The target is a ferrous iron transporter FeoA-like domain-containing protein from Verrucomicrobiota, and the sequence used may represent one domain of it. Its site spans a helix, neighbouring strands and several loops. The binder is an antibody Fv.

Target sequence: MSPQPDLPTTLRKAQIGENLQLLQLDGEPAFCQRLREMGLCESVCLRKVSDGACLICLVRGVRLALSRRLADKIIVTSHSTNGAV

Starting design: VH: EVQLQESGPSLVKPSQTLSLTCSVTGDSVTNDYWSWIRKFPGNKLEYMGYIDYSGGIYYHPSLKSRISITRDTSKNQYYLQLNSVTTEDTATYYCASLQTAVWGAGTTVTVSS VL: DIVLTQSPATLSVTPGDSVSLSCRASQSIRYYLHWYQQKSHESPRLLIKYVHLLESGIPSRFSGSGSGTDFTLSINSVETEDFGMYFCQQDKTKPYTFGGGTKLEIK

Binder residues carry the prefix HC (heavy chain) or LC (light chain), and target residues carry none. Numbering runs sequentially along each chain and follows no antibody scheme. All complexes are computer models, and the outcomes drawn from them are predictions, not measurements.

At the start, the HC faces the helix bearing Pro29, Ala30, Cys32, Gln33 and Arg36, along with nearby Glu42. The LC covers a largely nonpolar patch formed by Leu7, Pro8, Leu23 and Ile75, bordered by Gln24 and Asp26. Each step modifies the best design so far, called the reference, and is compared with it.

## Step 1: HC Tyr53→Trp

With HC Tyr53→Trp in CDR-H2, the modelled interaction gets much weaker. The tyrosine lies against Arg36 and hydrogen-bonds to Glu42. Tryptophan is bulkier and lacks the hydroxyl, so it may fit this polar spot poorly, but the variant yields no reliable pose to confirm that.

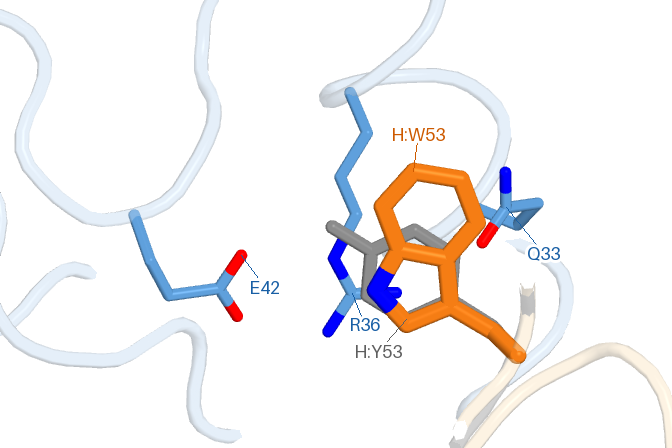
HC Tyr53→Trp, with the old side chain in gray, the new one in orange, and target Gln33, Arg36 and Glu42 in blue. In every panel, a dashed line is a polar contact in that particular model; only those that persist from model to model count as bonds in the text.

## Step 2: HC Tyr53→Val

HC Tyr53→Val lowers computed binding. Valine keeps neither the Arg36 contact nor the bond to Glu42, probably because it is too short to reach. HC Asp27 also loses its contacts with Ala30 and moves away from Glu28. The starting design remains the reference.

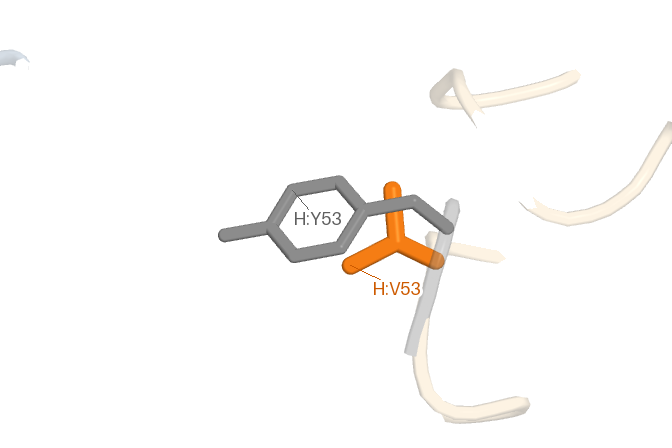
HC Tyr53→Val, with the old binder laid onto the new pose and no target residue near enough to draw.

## Step 3: HC Ser54→Asn

The neighbouring substitution HC Ser54→Asn is expected to help. Neither of these polar side chains touches the target consistently, so the contacts do not explain the gain. The variant becomes the reference.

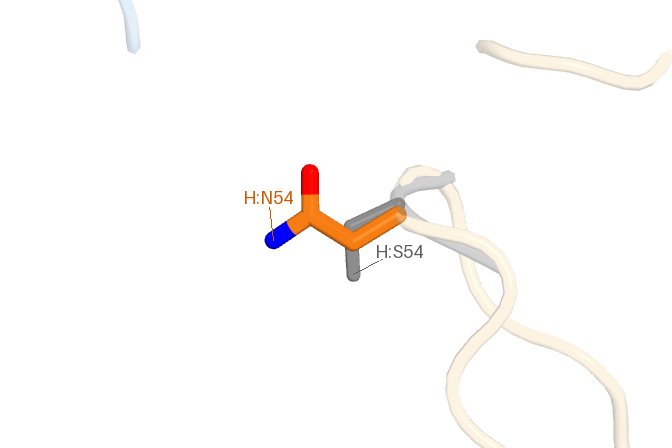
HC Ser54→Asn, with no target residue close enough to show.

## Step 4: HC Asp32→Pro/LC Tyr50→Trp

Computed binding goes down with HC Asp32→Pro/LC Tyr50→Trp. In CDR-H1, proline gives up the aspartate's contact with Pro29, and adjacent HC Asn31 loses Pro29, Ala30 and Gln33, which suggests that the rigid residue reshapes the loop. In CDR-L2, tryptophan retains the tyrosine's contacts with Pro8, Leu23 and Ile75 and still hydrogen-bonds to Gln24, though it no longer packs against it. The effects of the two substitutions cannot be separated, and neither is kept.

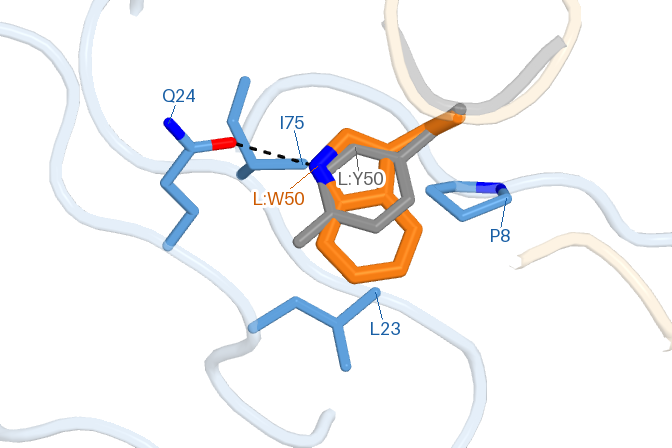
LC Tyr50→Trp among target Pro8, Leu23, Gln24 and Ile75.

## Step 5: LC Glu55→Asp

LC Glu55→Asp, in CDR-L2, is expected to hurt considerably. The glutamate sits near the like-charged Asp26, whereas the shorter aspartate has no stable target contact. This might ease repulsion, but the backbone hydrogen bond between HC Gln99 and Gly27 also disappears, so the shortening may disturb the surrounding interface. Glutamate stays.

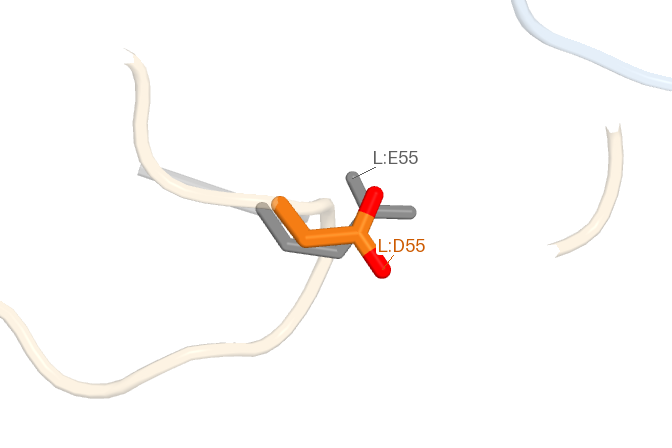
LC Glu55→Asp, with no target residue within drawing range.

## Step 6: HC Gln99→Leu

HC Gln99→Leu, in CDR-H3, sends computed binding sharply down. The glutamine rests against Cys32, hydrogen-bonds to Arg36 and pairs its backbone with that of Gly27. The leucine variant cannot be placed with confidence. Its side chain forms no hydrogen bonds, so the position probably needs glutamine's polar amide, which the reference keeps.

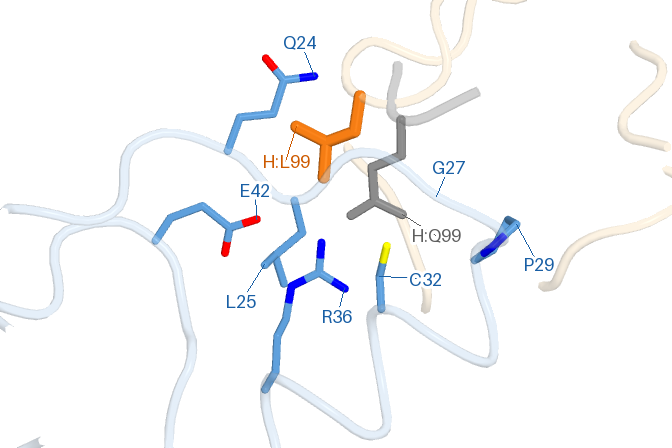
HC Gln99→Leu and nearby target residues, including Leu25, Gly27, Cys32 and Arg36.

## Step 7: HC Tyr33→Ser/HC Leu98→Ile

With HC Tyr33→Ser/HC Leu98→Ile, the modelled interaction gets stronger. The CDR-H1 tyrosine lies against Glu42 and the CDR-H3 leucine only grazes Gln24, while neither replacement keeps a consistent target contact.

Elsewhere, HC Gln99 trades its Gly27 bond for one to the Leu25 backbone and gains contact with Pro29. LC Tyr32 reaches Leu23, and LC Leu53 leaves Thr9. The benefit may come from this resettling, but it cannot be assigned to either substitution alone. Both join HC Asn54 in the reference.

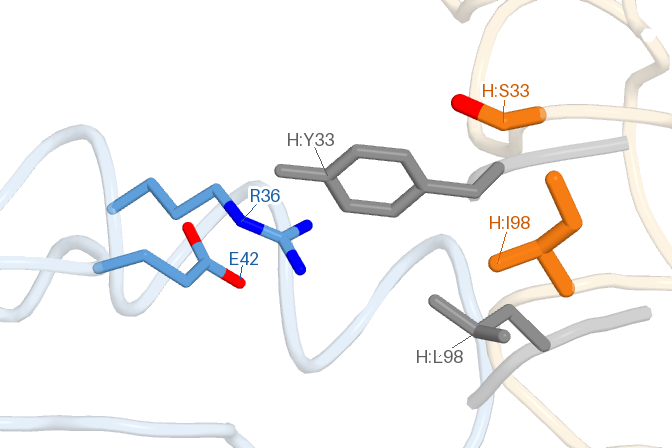
HC Tyr33→Ser/HC Leu98→Ile with target Arg36 and Glu42.

## Step 8: HC Asp27→Leu

HC Asp27→Leu, in CDR-H1, makes the modelled interaction far weaker. Although close to the negative Glu28, the aspartate lies against Pro29 and Ala30 and hydrogen-bonds to the Ala30 backbone. Leucine retains only Pro29, a contact that HC Val2, HC Asp32 and HC Gln99 all lose. Aspartate suits the exposed backbone NH groups at the start of a helix, and that anchoring plausibly outweighs the repulsion. The substitution is dropped.

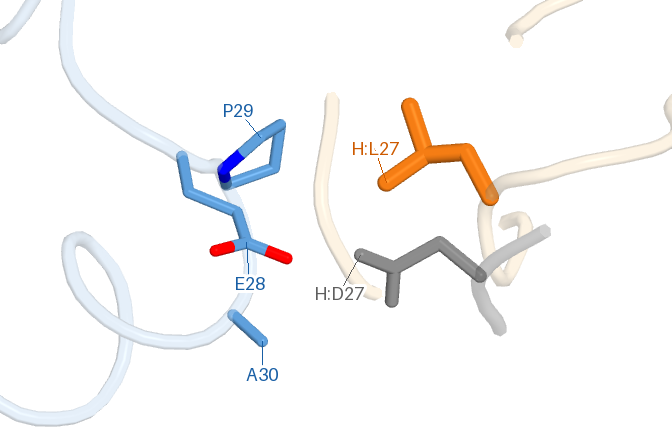
HC Asp27→Leu beside target Glu28, Pro29 and Ala30.

## Step 9: LC Leu53→Ala

After LC Leu53→Ala in CDR-L2, computed binding falls steeply. Leucine covers Pro8 and Ile75 in the nonpolar patch, and the variant has no dependable pose. Alanine's methyl group is probably too small to fill the same space. The reference is unchanged.

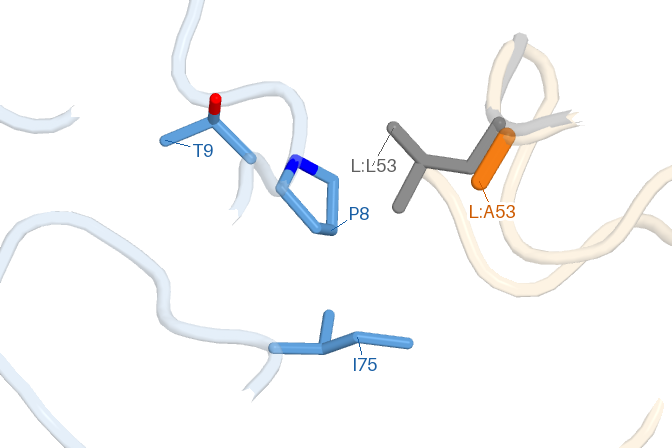
LC Leu53→Ala, laid onto the reference pose, with target Pro8, Thr9 and Ile75.

## Step 10: LC Leu53→Asn

LC Leu53→Asn is also expected to hurt greatly. Asparagine is nearer to leucine in size, but it would present a polar amide to Pro8 and Ile75, and again no reliable pose emerges. Together, the two variants suggest that this position needs both bulk and hydrophobicity. Leucine is retained.

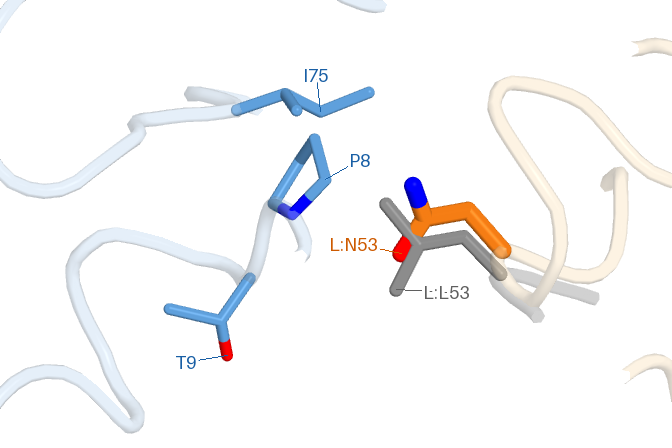
LC Leu53→Asn, overlaid on the reference pose, near target Pro8, Thr9 and Ile75.

## Step 11: LC His52→Asn

LC His52→Asn, in the same loop, weakens the modelled interaction substantially. Histidine lies against Leu7 and hydrogen-bonds to the Pro8 backbone, while asparagine only brushes these residues. The contacts of HC Asp27 with Ala30 and of LC Tyr50 with Ile75 are lost too. Asparagine can form hydrogen bonds but seems to lack the ring's reach and surface, and histidine stays.

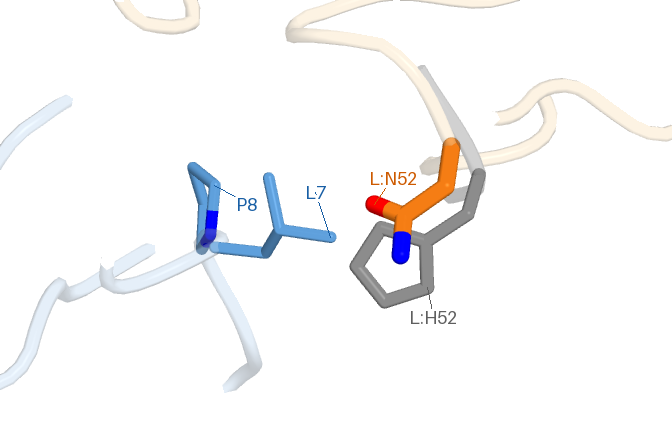
LC His52→Asn next to target Leu7 and Pro8.

## Step 12: HC Tyr53→His

HC Tyr53→His leaves computed binding about the same. In the current reference the tyrosine touches Arg36 but no longer bonds to Glu42, so there may be less to lose, although histidine makes no lasting contact. Elsewhere, HC Val2 and HC Thr100 gain contacts with Glu28 and LC Tyr31 with Thr77, while LC Tyr32 loses Leu23. These shifts may balance out, and the reference stands.

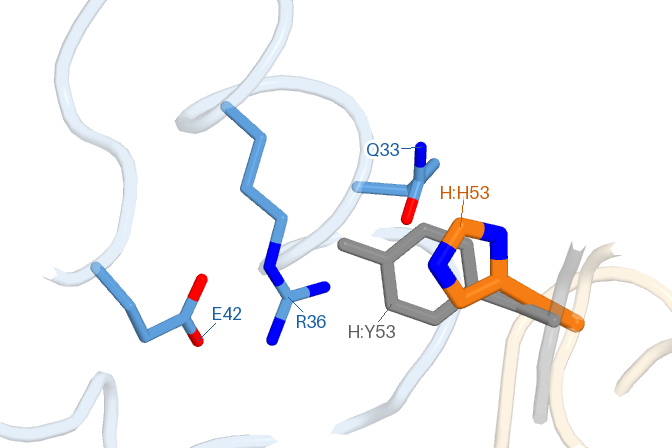
HC Tyr53→His with target Gln33, Arg36 and Glu42.

## Step 13: LC Lys49→Arg

The framework substitution LC Lys49→Arg lowers computed binding by a wide margin. Lysine forms a salt bridge with Asp26 and lies against Ile75. Arginine keeps the bridge but exchanges Ile75 for packing and a hydrogen bond with Gln24.

Across the interface, HC Tyr53 bonds to Glu42 and HC Gln99 gains contacts with Leu25 and Gly27. However, HC Asp27 loses its packing on Ala30, and HC Asp32 and HC Gln99 lose Pro29. The larger charged group may shift the binder at a cost that the new hydrogen bonds do not repay. Lysine is kept.

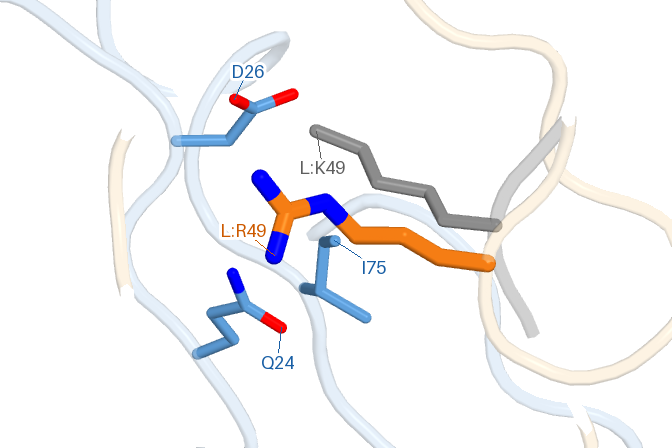
LC Lys49→Arg among target Gln24, Asp26 and Ile75.

## Step 14: HC Gln99→Asp/LC Tyr31→Val

HC Gln99→Asp/LC Tyr31→Val is expected to hurt severely. In the reference, the glutamine bonds to Arg36 and the Leu25 backbone and touches Pro29 and Cys32, while the CDR-L1 tyrosine covers Asp6, Pro8 and Leu23. Aspartate is shorter than glutamine and lacks its hydrogen-bond donor, and valine offers far less surface than tyrosine. The variant's pose is uncertain and either change could be responsible. Both are discarded.

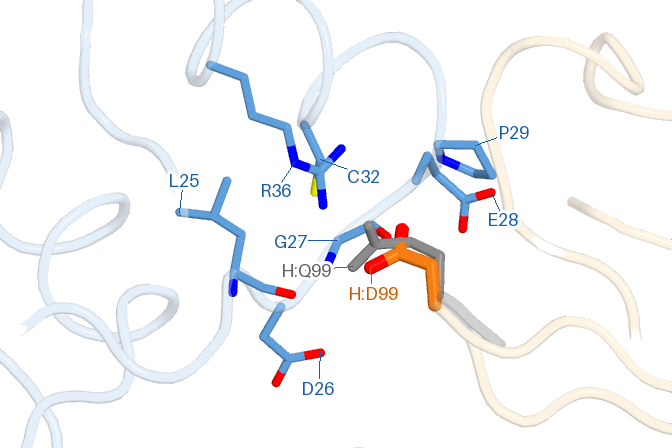
HC Gln99→Asp, laid onto the reference pose, with target residues including Leu25, Pro29, Cys32 and Arg36.

## Step 15: HC Tyr53→Arg

With HC Tyr53→Arg, computed binding goes up. Where tyrosine touches only Arg36, arginine also lies along Gln33 and hydrogen-bonds to it, and the HC Val2 backbone gains a bond to Glu28. These additions apparently outweigh the like charge of Arg36. A long, flexible, polar side chain may reach the helix in a way that valine, histidine and bulky tryptophan cannot. This variant is the new reference.

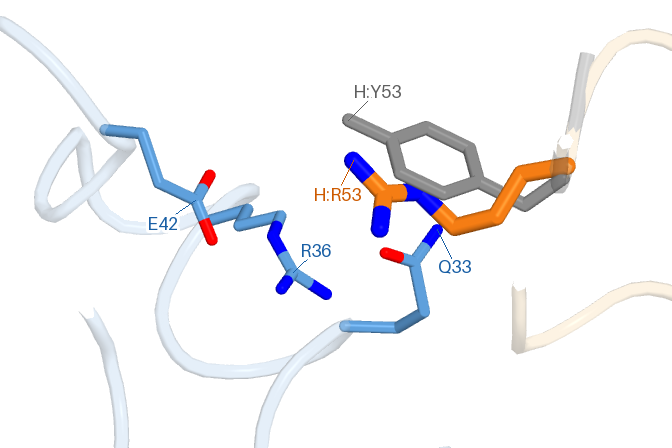
HC Tyr53→Arg alongside target Gln33, Arg36 and Glu42.

## Step 16: LC Tyr50→Asn

LC Tyr50→Asn gives a much weaker modelled interaction. The tyrosine spans Pro8, Leu23, Gln24 and Ile75 and hydrogen-bonds to Gln24, whereas the variant settles into no trustworthy pose. Tryptophan preserves most of these contacts in step 4, so the missing aromatic surface is the likely cause. Tyrosine remains.

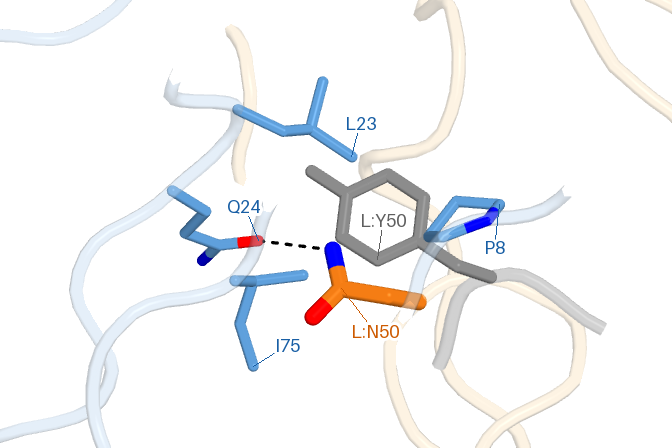
LC Tyr50→Asn with target Pro8, Leu23, Gln24 and Ile75.

## Step 17: LC Tyr31→Thr

LC Tyr31→Thr produces a large drop in computed binding. The tyrosine now rests on Pro8, Leu23 and Thr77, and the variant cannot be positioned reliably. Threonine keeps a hydroxyl but, like valine in step 14, is short and branched, which suggests that the ring's reach and breadth matter most. The reference does not change.

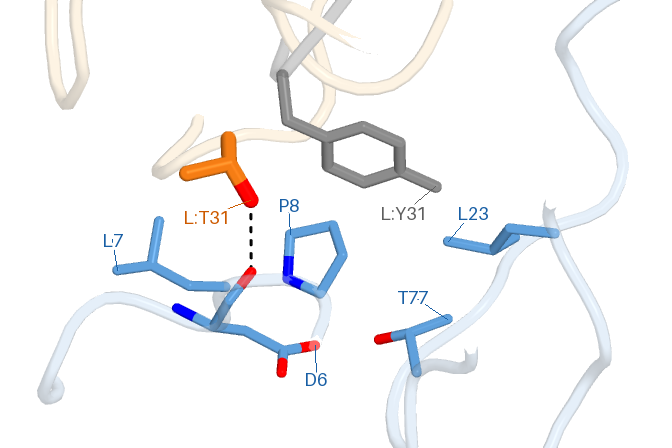
LC Tyr31→Thr near target Asp6, Leu7, Pro8, Leu23 and Thr77.

## Step 18: HC Asn31→Ser

With HC Asn31→Ser in CDR-H1, the modelled interaction gets far weaker. Asparagine touches Pro29, Ala30 and Gln33, but serine reaches only Pro29. Also lost are the bonds from HC Arg53 to Gln33 and from HC Val2 to Glu28, and the packing of HC Asp27 against Ala30. The larger side chain may help seat the HC on the helix, and it is retained.

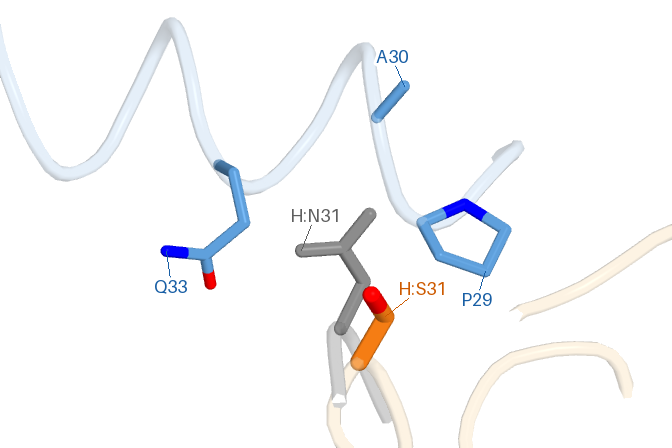
HC Asn31→Ser beside target Pro29, Ala30 and Gln33.

## The final design

The best design is the reference from step 15, carrying HC Tyr33→Ser/HC Tyr53→Arg/HC Ser54→Asn/HC Leu98→Ile with an unchanged LC. Its computed binding is far stronger than that of the starting design, and its interface is predicted with confidence.

Final sequence: VH: EVQLQESGPSLVKPSQTLSLTCSVTGDSVTNDSWSWIRKFPGNKLEYMGYIDRNGGIYYHPSLKSRISITRDTSKNQYYLQLNSVTTEDTATYYCASIQTAVWGAGTTVTVSS VL: DIVLTQSPATLSVTPGDSVSLSCRASQSIRYYLHWYQQKSHESPRLLIKYVHLLESGIPSRFSGSGSGTDFTLSINSVETEDFGMYFCQQDKTKPYTFGGGTKLEIK

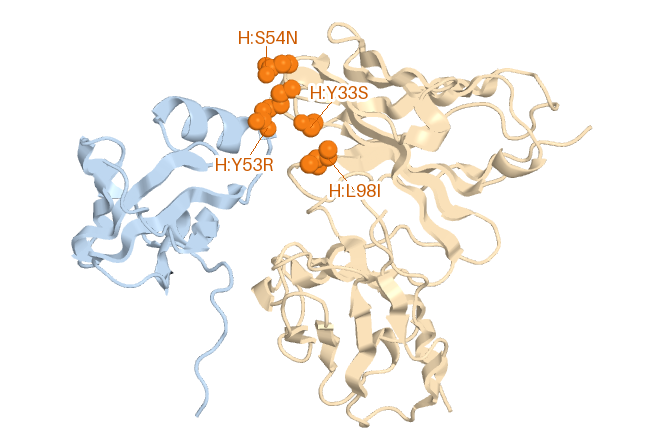
The final complex, with the target in pale blue, the binder in pale orange and side chains that differ from the start as orange spheres.

## What the target wants from a binder

On the patch formed by Leu7, Pro8, Leu23 and Ile75, the predictions favor broad side chains: aromatic rings at LC Tyr31 and LC Tyr50, hydrophobic bulk at LC Leu53, and a hydrogen-bonding ring at LC His52. Beside Asp26, they favor LC Lys49 and LC Glu55 over same-charge replacements of different length.

Around the helix, they favor polar side chains that both fit and reach. HC Asp27 bonds to the Ala30 backbone, HC Asn31 lies along the first turn, HC Gln99 links the Leu25 backbone with Arg36, and HC Arg53 extends to Gln33. Predicted gains also arise outside direct contact, from HC Asn54 and the pair HC Ser33 and HC Ile98.

The models argue against shrinking the LC residues that cover the patch, replacing HC Asp27 or HC Gln99 with a hydrophobic residue, and placing tryptophan or valine at HC position 53. A nearby like charge is not reason enough to remove a residue, since HC Asp27, HC Arg53 and LC Glu55 each have one in the design the predictions favor most.